User: The target is the uncharacterized yeast protein YOR238W: MDEKVELILVPCHSIWKSSSHPSDNSVNLGQLPEYWHLAPFQYEGNDHLAFIKHGLTAIKLLLQRFDTATVIFSGSQTKKEAGAISEAQSYYFLFEKLIRYVMSNDNIDVPNFDNELRLLLKEVKNLLSSQNVNVDELFYGGSITTEEFSLDSFDNLIYSIYRFEEVNKKFPQKITIIGFAFKMPRFISCHAKAIDYPQSNITYIGIDPKPANYNQTQLSKYYDDLVQMEDKNALSLFSSDWYATKDRLLTKKRSRNPFNRTAPYAQNIFCKENGKRIEGIEDDEEYFETKIKCKMPWSSPRQ

The starting binder is a nanobody: QLQLVESGGGLVQAGGSLRLSCTASGSDYAMGWFRQGPGKEREFVAEISWSGDRTYYADSVKGRFTISRDNAKNTLYLQMNSLKSEDTAVYYCAAAQKYSEEMDVWGKGTRVTVSS

Predicted structure:
Amino acid sequence: MDEKVELILVPCHSIWKSSSHPSDNSVNLGQLPEYWHLAPFQYEGNDHLAFIKHGLTAIKLLLQRFDTATVIFSGSQTKKEAGAISEAQSYYFLFEKLIRYVMSNDNIDVPNFDNELRLLLKEVKNLLSSQNVNVDELFYGGSITTEEFSLDSFDNLIYSIYRFEEVNKKFPQKITIIGFAFKMPRFISCHAKAIDYPQSNITYIGIDPKPANYNQTQLSKYYDDLVQMEDKNALSLFSSDWYATKDRLLTKKRSRNPFNRTAPYAQNIFCKENGKRIEGIEDDEEYFETKIKCKMPWSSPRQ
Amino acid sequence: QLQLVESGGGLVQAGGSLRLSCTASGSDYAMGWFRQGPGKEREFVAEISWSGDRTYYADSVKGRFTISRDNAKNTLYLQMNSLKSEDTAVYYCAAAQKYSEEMDVWGKGTRVTVSS
């Protein structure tokens, strides 16, 4: 039995449409925006390419740390129009397809991948080949799995910790999160602190969206706007609602659950016996001090 | 909460023009237009940043459609010129609450029919 100690977490942001077929001889590897259920603000930055970069980066790290890490894709059944498929499961299907494609083809120059993504794919192919990786073991052997009940970034973290324990029978000693760079503060400065996860044991790898054909002024404005929007509408909300139990964040969370999923993680203190989430925490600092601080399985021993 | 009301749809001959409007009950949102043709999935048409200084268009409408907004009136517009039969669809207004992950609110839609 491998001694799994590291959670490699990929928060998911959309659902890949596995049934979409190109009209030409190409194959659907997620490279076009129409292969995804994207929100409007996800088109300007080619966000779908960032999703692929996040997952490939996670697989690259896993190949370098195979005996000690588990990759978890995290995201629920959030889109009614997509049917009963989660973001996490769609990522799992896409990355299995993509890895098998790379192993079956000498030419892996995928149309519409940008230069950064092409280089990353080549790096992953080289690792797969040099280590003589069995793709069935990689995907079916327990090294890559899904967390399918998360409805926001707080859930991505806490539910994936419990999912890691569910599969490995212990909590992660180290967490690496791979997501959008502009979202790093909410994960590190809000979520990890709110659950008392040791800061020295958590790392964030950020990869932002990249608009095509922008000059430096346009890029700067795009990224400034992204950071401003993140601060105003996410970071500031989580700073006053640490556990996402209050009106604004809770309403958002409910809207992301059209199929009424309830998380099955029995040890999760943020869920009630009926699987419903704790709501309406009035004083987050008091809740942290009395229920969380130095009391989580992952809390530092000397605190 | 944020409400979106579309108007301006109707019947128009090919080559004609229409202007769609979407009135929001608030401001401070990235906004866009989507459409759903008969028997098709909903597809992206155009997007405009909350400040109005950045626009992005689907290839199928680029050069023919123009998105704009009037933040003083909380109104989003879609000017549709050189209309084709394939532009026939229900057009939806959408707005984001500044999470980069998905749109928060959708209108009920306004029907555009382009006759040959």
């Amino acid at each position: 039995m491998d001694e799994k100690v590291e959670l490699i977490l990929v928060p998911c942001h959309s659902i890949w449409k596995s049934s979409s077929h190109p009209s030409d001889n190409s194959v659907n590897l997620g490279q076009l925006p129409e292969y995804w259920h994207l929100a409007p603000f996800q088109y300007e930055g080619n966000d779908h390419l960032a999703f692929i970069k996040h997952g490939l980066t996670a697989i690259k790290l896993l190949l370098q740390r195979f005996d000690t890490a588990t990759v978890i894709f995290s995201g629920s059944q959030t889109k009614k129009e997509a049917g009963a498929i989660s973001e996490a499961q769609s990522y799992y299907f896409l990355f299995e397809k993509l890895i098998r494609y790379v192993m079956s083809n000498d030419n892996i120059d995928v149309p519409n991948f940008d230069n950064e993504l092409r280089l990353l794919l080549k790096e992953v192919k080289n690792l797969l080949s040099s280590q003589n990786v069995n793709v069935d073991e990689l995907f079916y052997g327990g090294s890559i799995t899904t967390e399918e009940f998360s409805l926001d970034s707080f859930d991505n973290l806490i539910y994936s910790i419990y999912r890691f324990e569910e599969v490995n029978k212990k909590f992660p000693q180290k967490i690496t999160i791979i997501g959008f760079a502009f979202k790093m503060p909410r994960f590190i400065s809000c979520h990890a602190k709110a659950i008392d996860y040791p800061q020295s044991n958590i790392t964030y790898i950020g990869i932002d969206p990249k608009p095509a054909n922008y000059n430096q002024t346009q890029l700067s404005k795009y990224y400034d706007d992204l950071v401003q929007m993140e601060d105003k509408n996410a970071l500031s909300l989580f700073s006053s609602d640490w556990y996402a139990t209050k009106d604004r964040l809770l309403t958002k969370k409910r809207s992301r659950n059209p199929f009424n999923r309830t998380a099955p993680y029995a040890q999760n203190i943020f869920c009630k016996e009926n699987g419903k989430r704790i709501e309406g925490i009035e004083d987050d600092e008091e809740y942290f001090e009395t229920k969380i601080k130095c009391k989580m399985p992952w809390s530092s021993p000397r605190q | 909460q944020l409400q979106l009301v579309e108007s301006g749809g109707g019947l128009v001959q090919a080559g004609g023009s229409l202007r769609l409007s979407c009135t929001a009950s608030g401001s401070d949102y990235a906004m866009g237009w989507f459409r759903q043709g008969p028997g098709k999935e909903r597809e992206f048409v155009a997007e405009i940043s909350w400040s109005g200084d950045r626009t992005y268009y689907a290839d199928s409408v680029k050069g023919r459609f123009t998105i704009s907004r009037d933040n003083a009136k909380n109104t989003l517009y879609l000017q549709m010129n050189s209309l084709k039969s394939e532009d026939t669809a229900v057009y939806y207004c959408a707005a984001a609450q500044k999470y980069s992950e998905e749109m928060d609110v959708w209108g009920k839609g306004t029907r555009v029919t382009v006759s040959s």

Where do they meet?

Reply: At a largely helical site. The binder's framework covers target P40, F41, Y43 and E44, while its loops reach K221, D225, M229, K232 and several arginines. Numbering runs sequentially along each chain, without an antibody scheme. None of these binders has been made or tested, so all structures and binding effects are predictions.

User: The starting sequence is our template until a trial beats it. Does Q97S make it a better binder?

Reply: No, it is predicted to be no different. Binder Q97, in CDR3, the third binding loop, hydrogen-bonds to target R248. The shorter serine gives that up and only grazes target F41 and N233, which suggests the bond contributes little. The template stays.

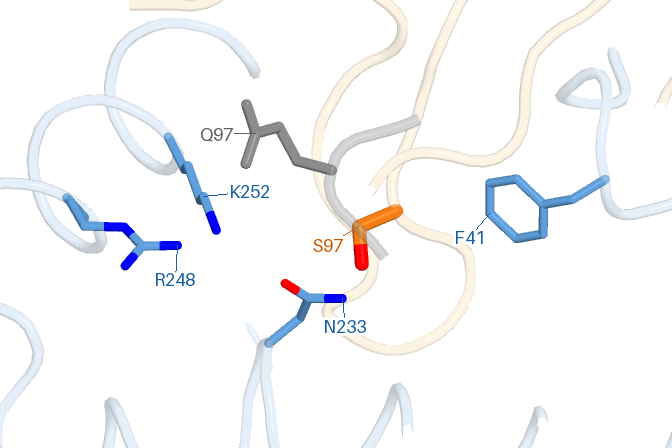
Q97S with target F41, N233, R248 and K252, showing the old side chain in gray, the new in orange and target residues in blue. Dashes in these pictures mark polar contacts in a single prediction; the text goes by what most predictions agree on, which may be fewer bonds.

User: Does Q97D leave binding intact?

Reply: Yes, and it greatly improves predicted binding. Aspartate also gives up the hydrogen bond to target R248, but it rests against N233 and forms a salt bridge with K252. Since serine brings no gain, the benefit probably comes from placing a negative charge beside this basic patch. Q97D joins the template.

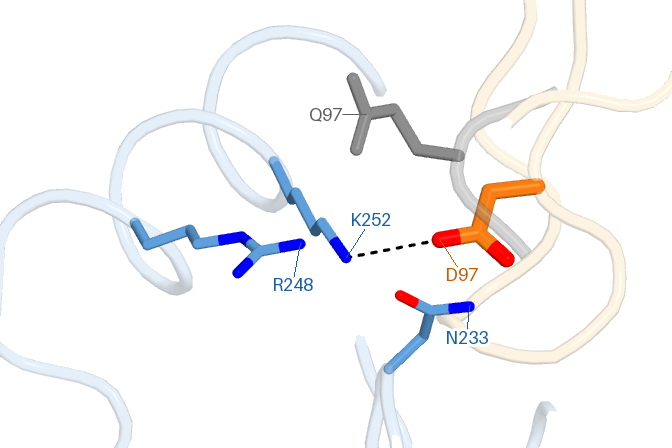
Q97D with target N233, R248 and K252.

User: Does the E47M variant outperform the template?

Reply: No, they are predicted to perform alike. Binder E47, in the framework, lies against target P40, F41 and Y43 and hydrogen-bonds to the backbone of F41 and E44, but sits near E44's negative charge. Methionine touches P40, F41 and E44 without those bonds. Relief from repulsion may offset the lost bonding. The template keeps E47.

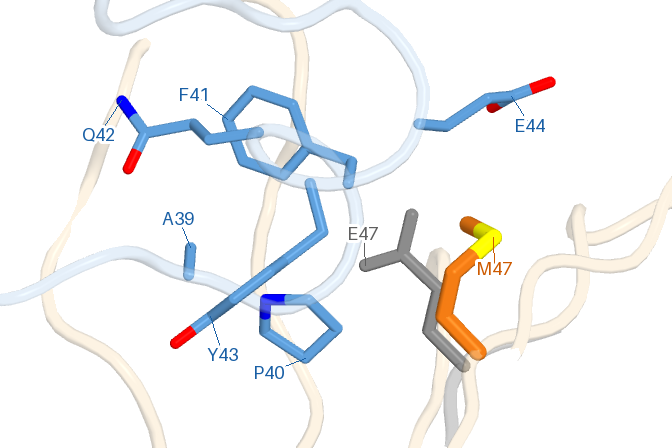
E47M with the target stretch from A39 to E44.

User: Does D104E make this a better binder?

Reply: No, modelled binding is about the same. Binder D104, toward the end of CDR3, forms a salt bridge with target K79 near the like-charged E81. The longer glutamate keeps both relationships and adds contact with target A39. The charge balance seems unchanged, and the edit is not kept.

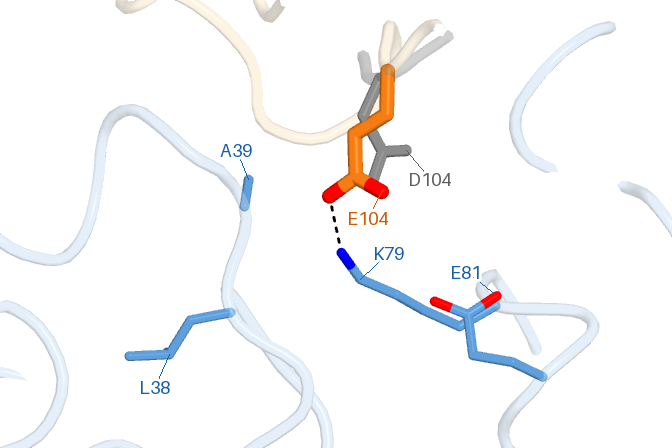
D104E with target L38, A39, K79 and E81.

User: Does K98P leave binding intact?

Reply: No, it impairs predicted binding. In the template, binder K98 lies against target F41 and L226, forms a salt bridge with target D47 and hydrogen-bonds to Y222. Proline merely brushes target N233, the binder shifts, and its D28 loses a salt bridge to target K232. Proline restricts the backbone, so it may bend CDR3 unfavorably. The template stands.

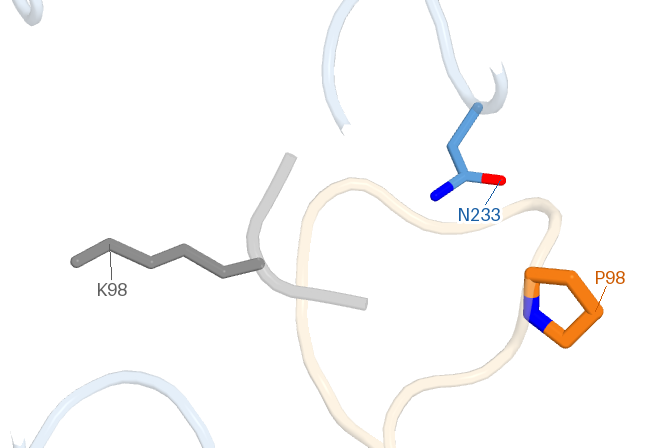
K98P with target N233, the old binder overlaid on the new pose.

User: Does the K98A variant outperform the template?

Reply: Yes, slightly, in the prediction. Alanine retains only the contact with target F41, so lysine's polar bonds appear dispensable, perhaps because they scarcely repay the cost of taking its charge out of water. This also suggests that proline's penalty comes from loop shape more than from losing lysine. K98A is carried forward.

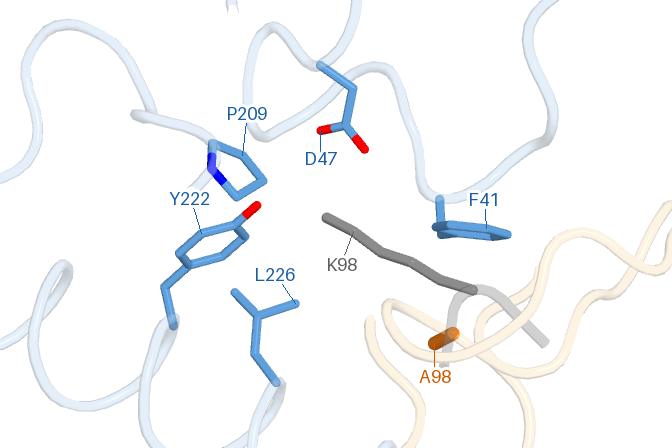
K98A with target F41, D47, P209, Y222 and L226.

User: Does E101Y make the nanobody a better binder?

Reply: No, it is expected to bind much as before. Binder E101, in CDR3, forms a salt bridge with target R186. Tyrosine instead nestles among target H13, F41, Q42, F180 and K183 and hydrogen-bonds to D47. Broad aromatic contact apparently trades evenly with the charge pair, and the template retains E101.

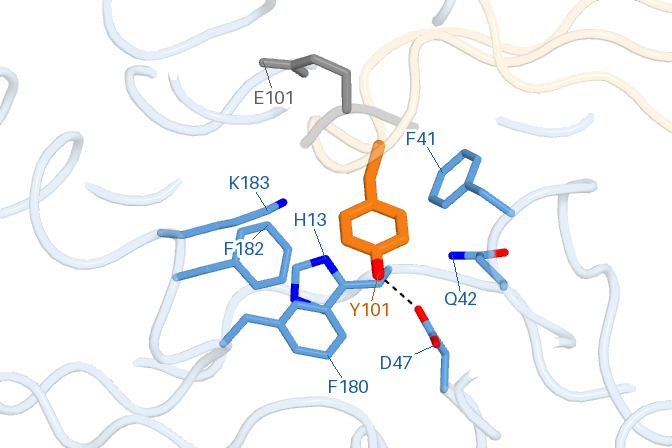
E101Y with target H13, F41, Q42, D47, F180, F182 and K183.

User: Is binding preserved with E47W?

Reply: No, it is predicted to weaken. Tryptophan touches target P40, F41 and E44, but loses glutamate's contact with Y43 and its bond to the E44 backbone. The binder moves, and its W50 comes away from target M229. Methionine is tolerated without backbone bonds, so the bulky double ring is the likelier problem. The edit is dropped.

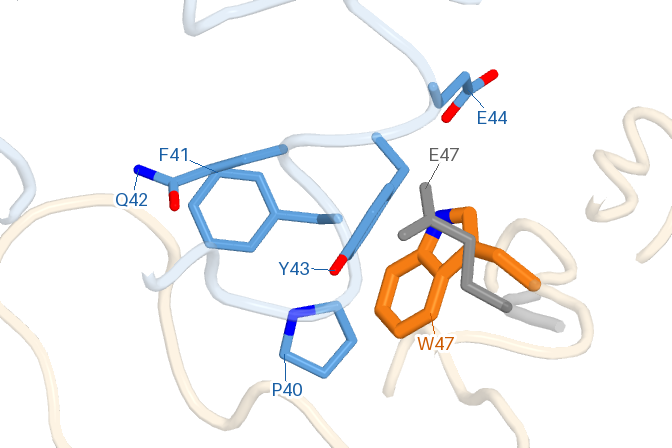
E47W with target P40, F41, Q42, Y43 and E44.

User: Does the E47Y variant bind better than the template?

Reply: No, their computed binding is similar. Tyrosine lies against target P40, F41 and E44, removes the like-charge pairing and hydrogen-bonds to E44 in place of glutamate's backbone bond. The site seems to accommodate a single ring, though this one brings no net gain. The template is unchanged.

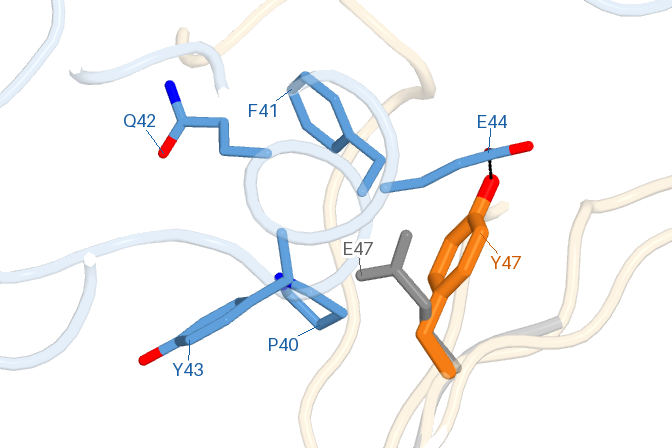
E47Y with target P40, F41, Q42, Y43 and E44.

User: Does E47H make it a better binder?

Reply: Yes, it is predicted to. Histidine touches target P40, F41 and E44 and hydrogen-bonds to E44, replacing an acid beside an acid with a compatible partner. Tyrosine makes the same contacts, so these alone do not explain the gain, though histidine's smaller ring may fit more comfortably. Elsewhere, binder Y99 gains contact with target F182. E47H enters the template.

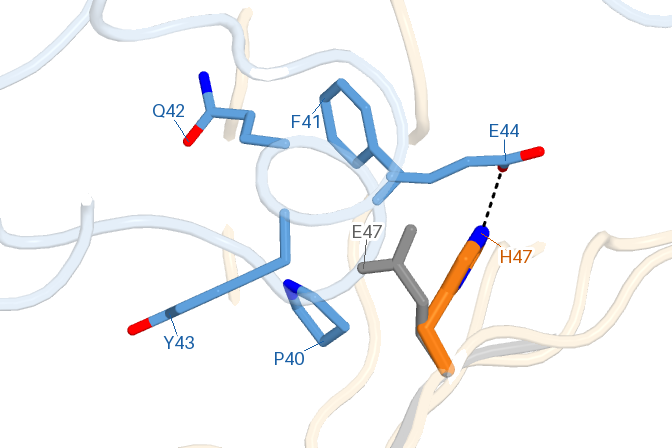
E47H with target P40, F41, Q42, Y43 and E44.

User: Does D28V leave binding intact?

Reply: No, modelled binding suffers. Binder D28, in the first binding loop, rests against target K232 and forms a salt bridge with it, whereas valine finds no lasting contact. The binder repositions, separating its A94 from target P40 and its A96 from F41. The charge pair plausibly helps hold the binder's orientation, and D28 stays.

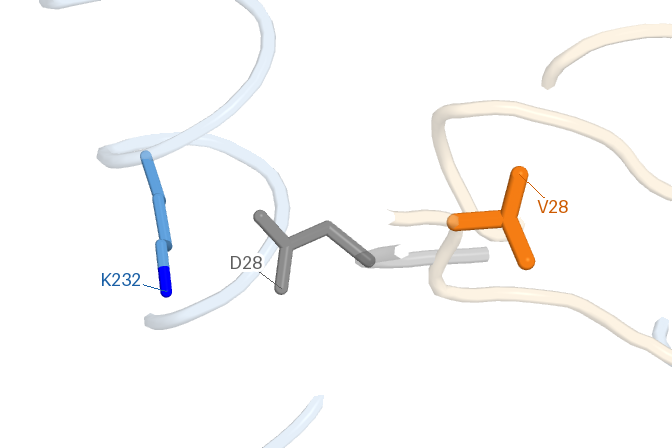
D28V with target K232.

User: Does the variant with E101D and E102S outperform the template?

Reply: No, the predictions put them level. Binder E102 touches and hydrogen-bonds to target H13 and forms a salt bridge with K183, while serine only skims R256. Aspartate at 101 keeps glutamate's links to target R186 and R256 and picks up K183. That may compensate, but this trial cannot separate the edits. Neither is kept.

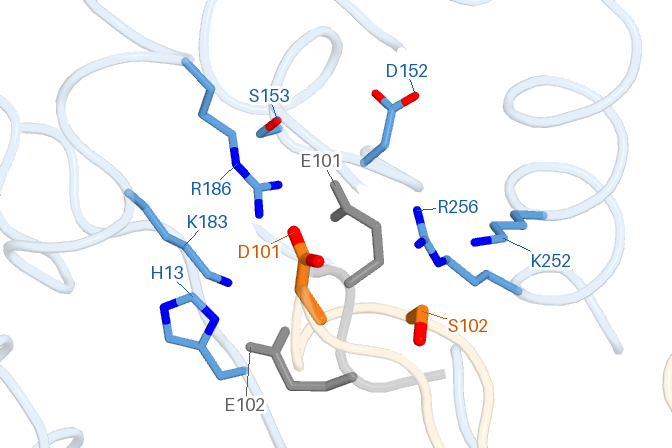
E101D and E102S with target H13, D152, S153, K183, R186, K252 and R256.

User: Do A30S and H47N together make a better binder?

Reply: No, a slightly worse one by prediction. At binder position 30, serine touches target F41 as alanine does. Asparagine at 47 keeps target P40 and F41, but exchanges histidine's contact and bond with E44 for a bond to the F41 backbone. The binder shifts, and its D28 loses the salt bridge to target K232. Either edit could be responsible, and the template takes neither.

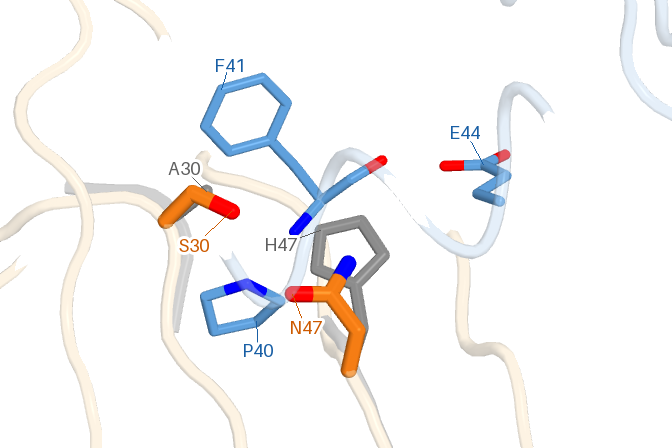
A30S and H47N with target P40, F41 and E44.

User: Do W50Y and E102T leave binding intact?

Reply: Yes, predicted binding is essentially untouched. In the second binding loop, tyrosine preserves W50's contact with target M229 and adds a hydrogen bond to K232. Threonine at 102 loses glutamate's links to target H13 and K183, and bonds through its backbone to R256. Gains and losses may cancel, though the separate effects are unknown. The template stays as it is.

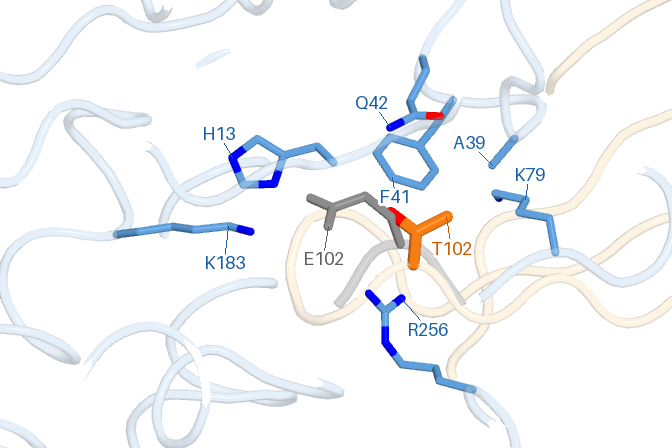
E102T with target H13, A39, F41, Q42, K79, K183 and R256.

User: Which design comes out best overall?

Reply: The one carrying E47H, Q97D and K98A, which is predicted to bind far better than the start, with a confidently modelled interface: QLQLVESGGGLVQAGGSLRLSCTASGSDYAMGWFRQGPGKEREFVAHISWSGDRTYYADSVKGRFTISRDNAKNTLYLQMNSLKSEDTAVYYCAAADAYSEEMDVWGKGTRVTVSS

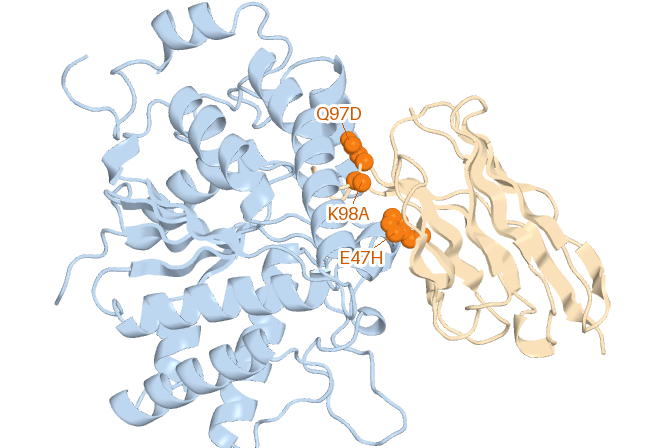
The whole final complex, with the target pale blue, the binder pale orange and side chains that differ from the start as orange spheres.

User: What does this target want from a binder?

Reply: The predictions favor a nonpolar center surrounded by matched charges. Binder F34, F44 and Y56, with the small A30, A94 and A96, cover target P40, F41 and Y43. Binder Y99 lies against target F41, F182, L226 and M229, and W50 also meets M229. Most of these roles rest on modelled contacts alone.

Around that center, the clearest preferences are for aspartate at binder 97, facing target K252, and at 28, facing K232. Binder R54 pairs with target E44 and D225. The acids at binder 101, 102 and 104 meet target R186, K183 and K79, respectively, but tolerate the replacements tried. Position 47 does best with histidine, a compact ring that bonds to target E44, and position 98 slightly prefers alanine to lysine.

The predictions argue against tryptophan at 47, proline at 98 and valine in place of the acid at 28, each of which shifts the binder on its target and lowers expected binding.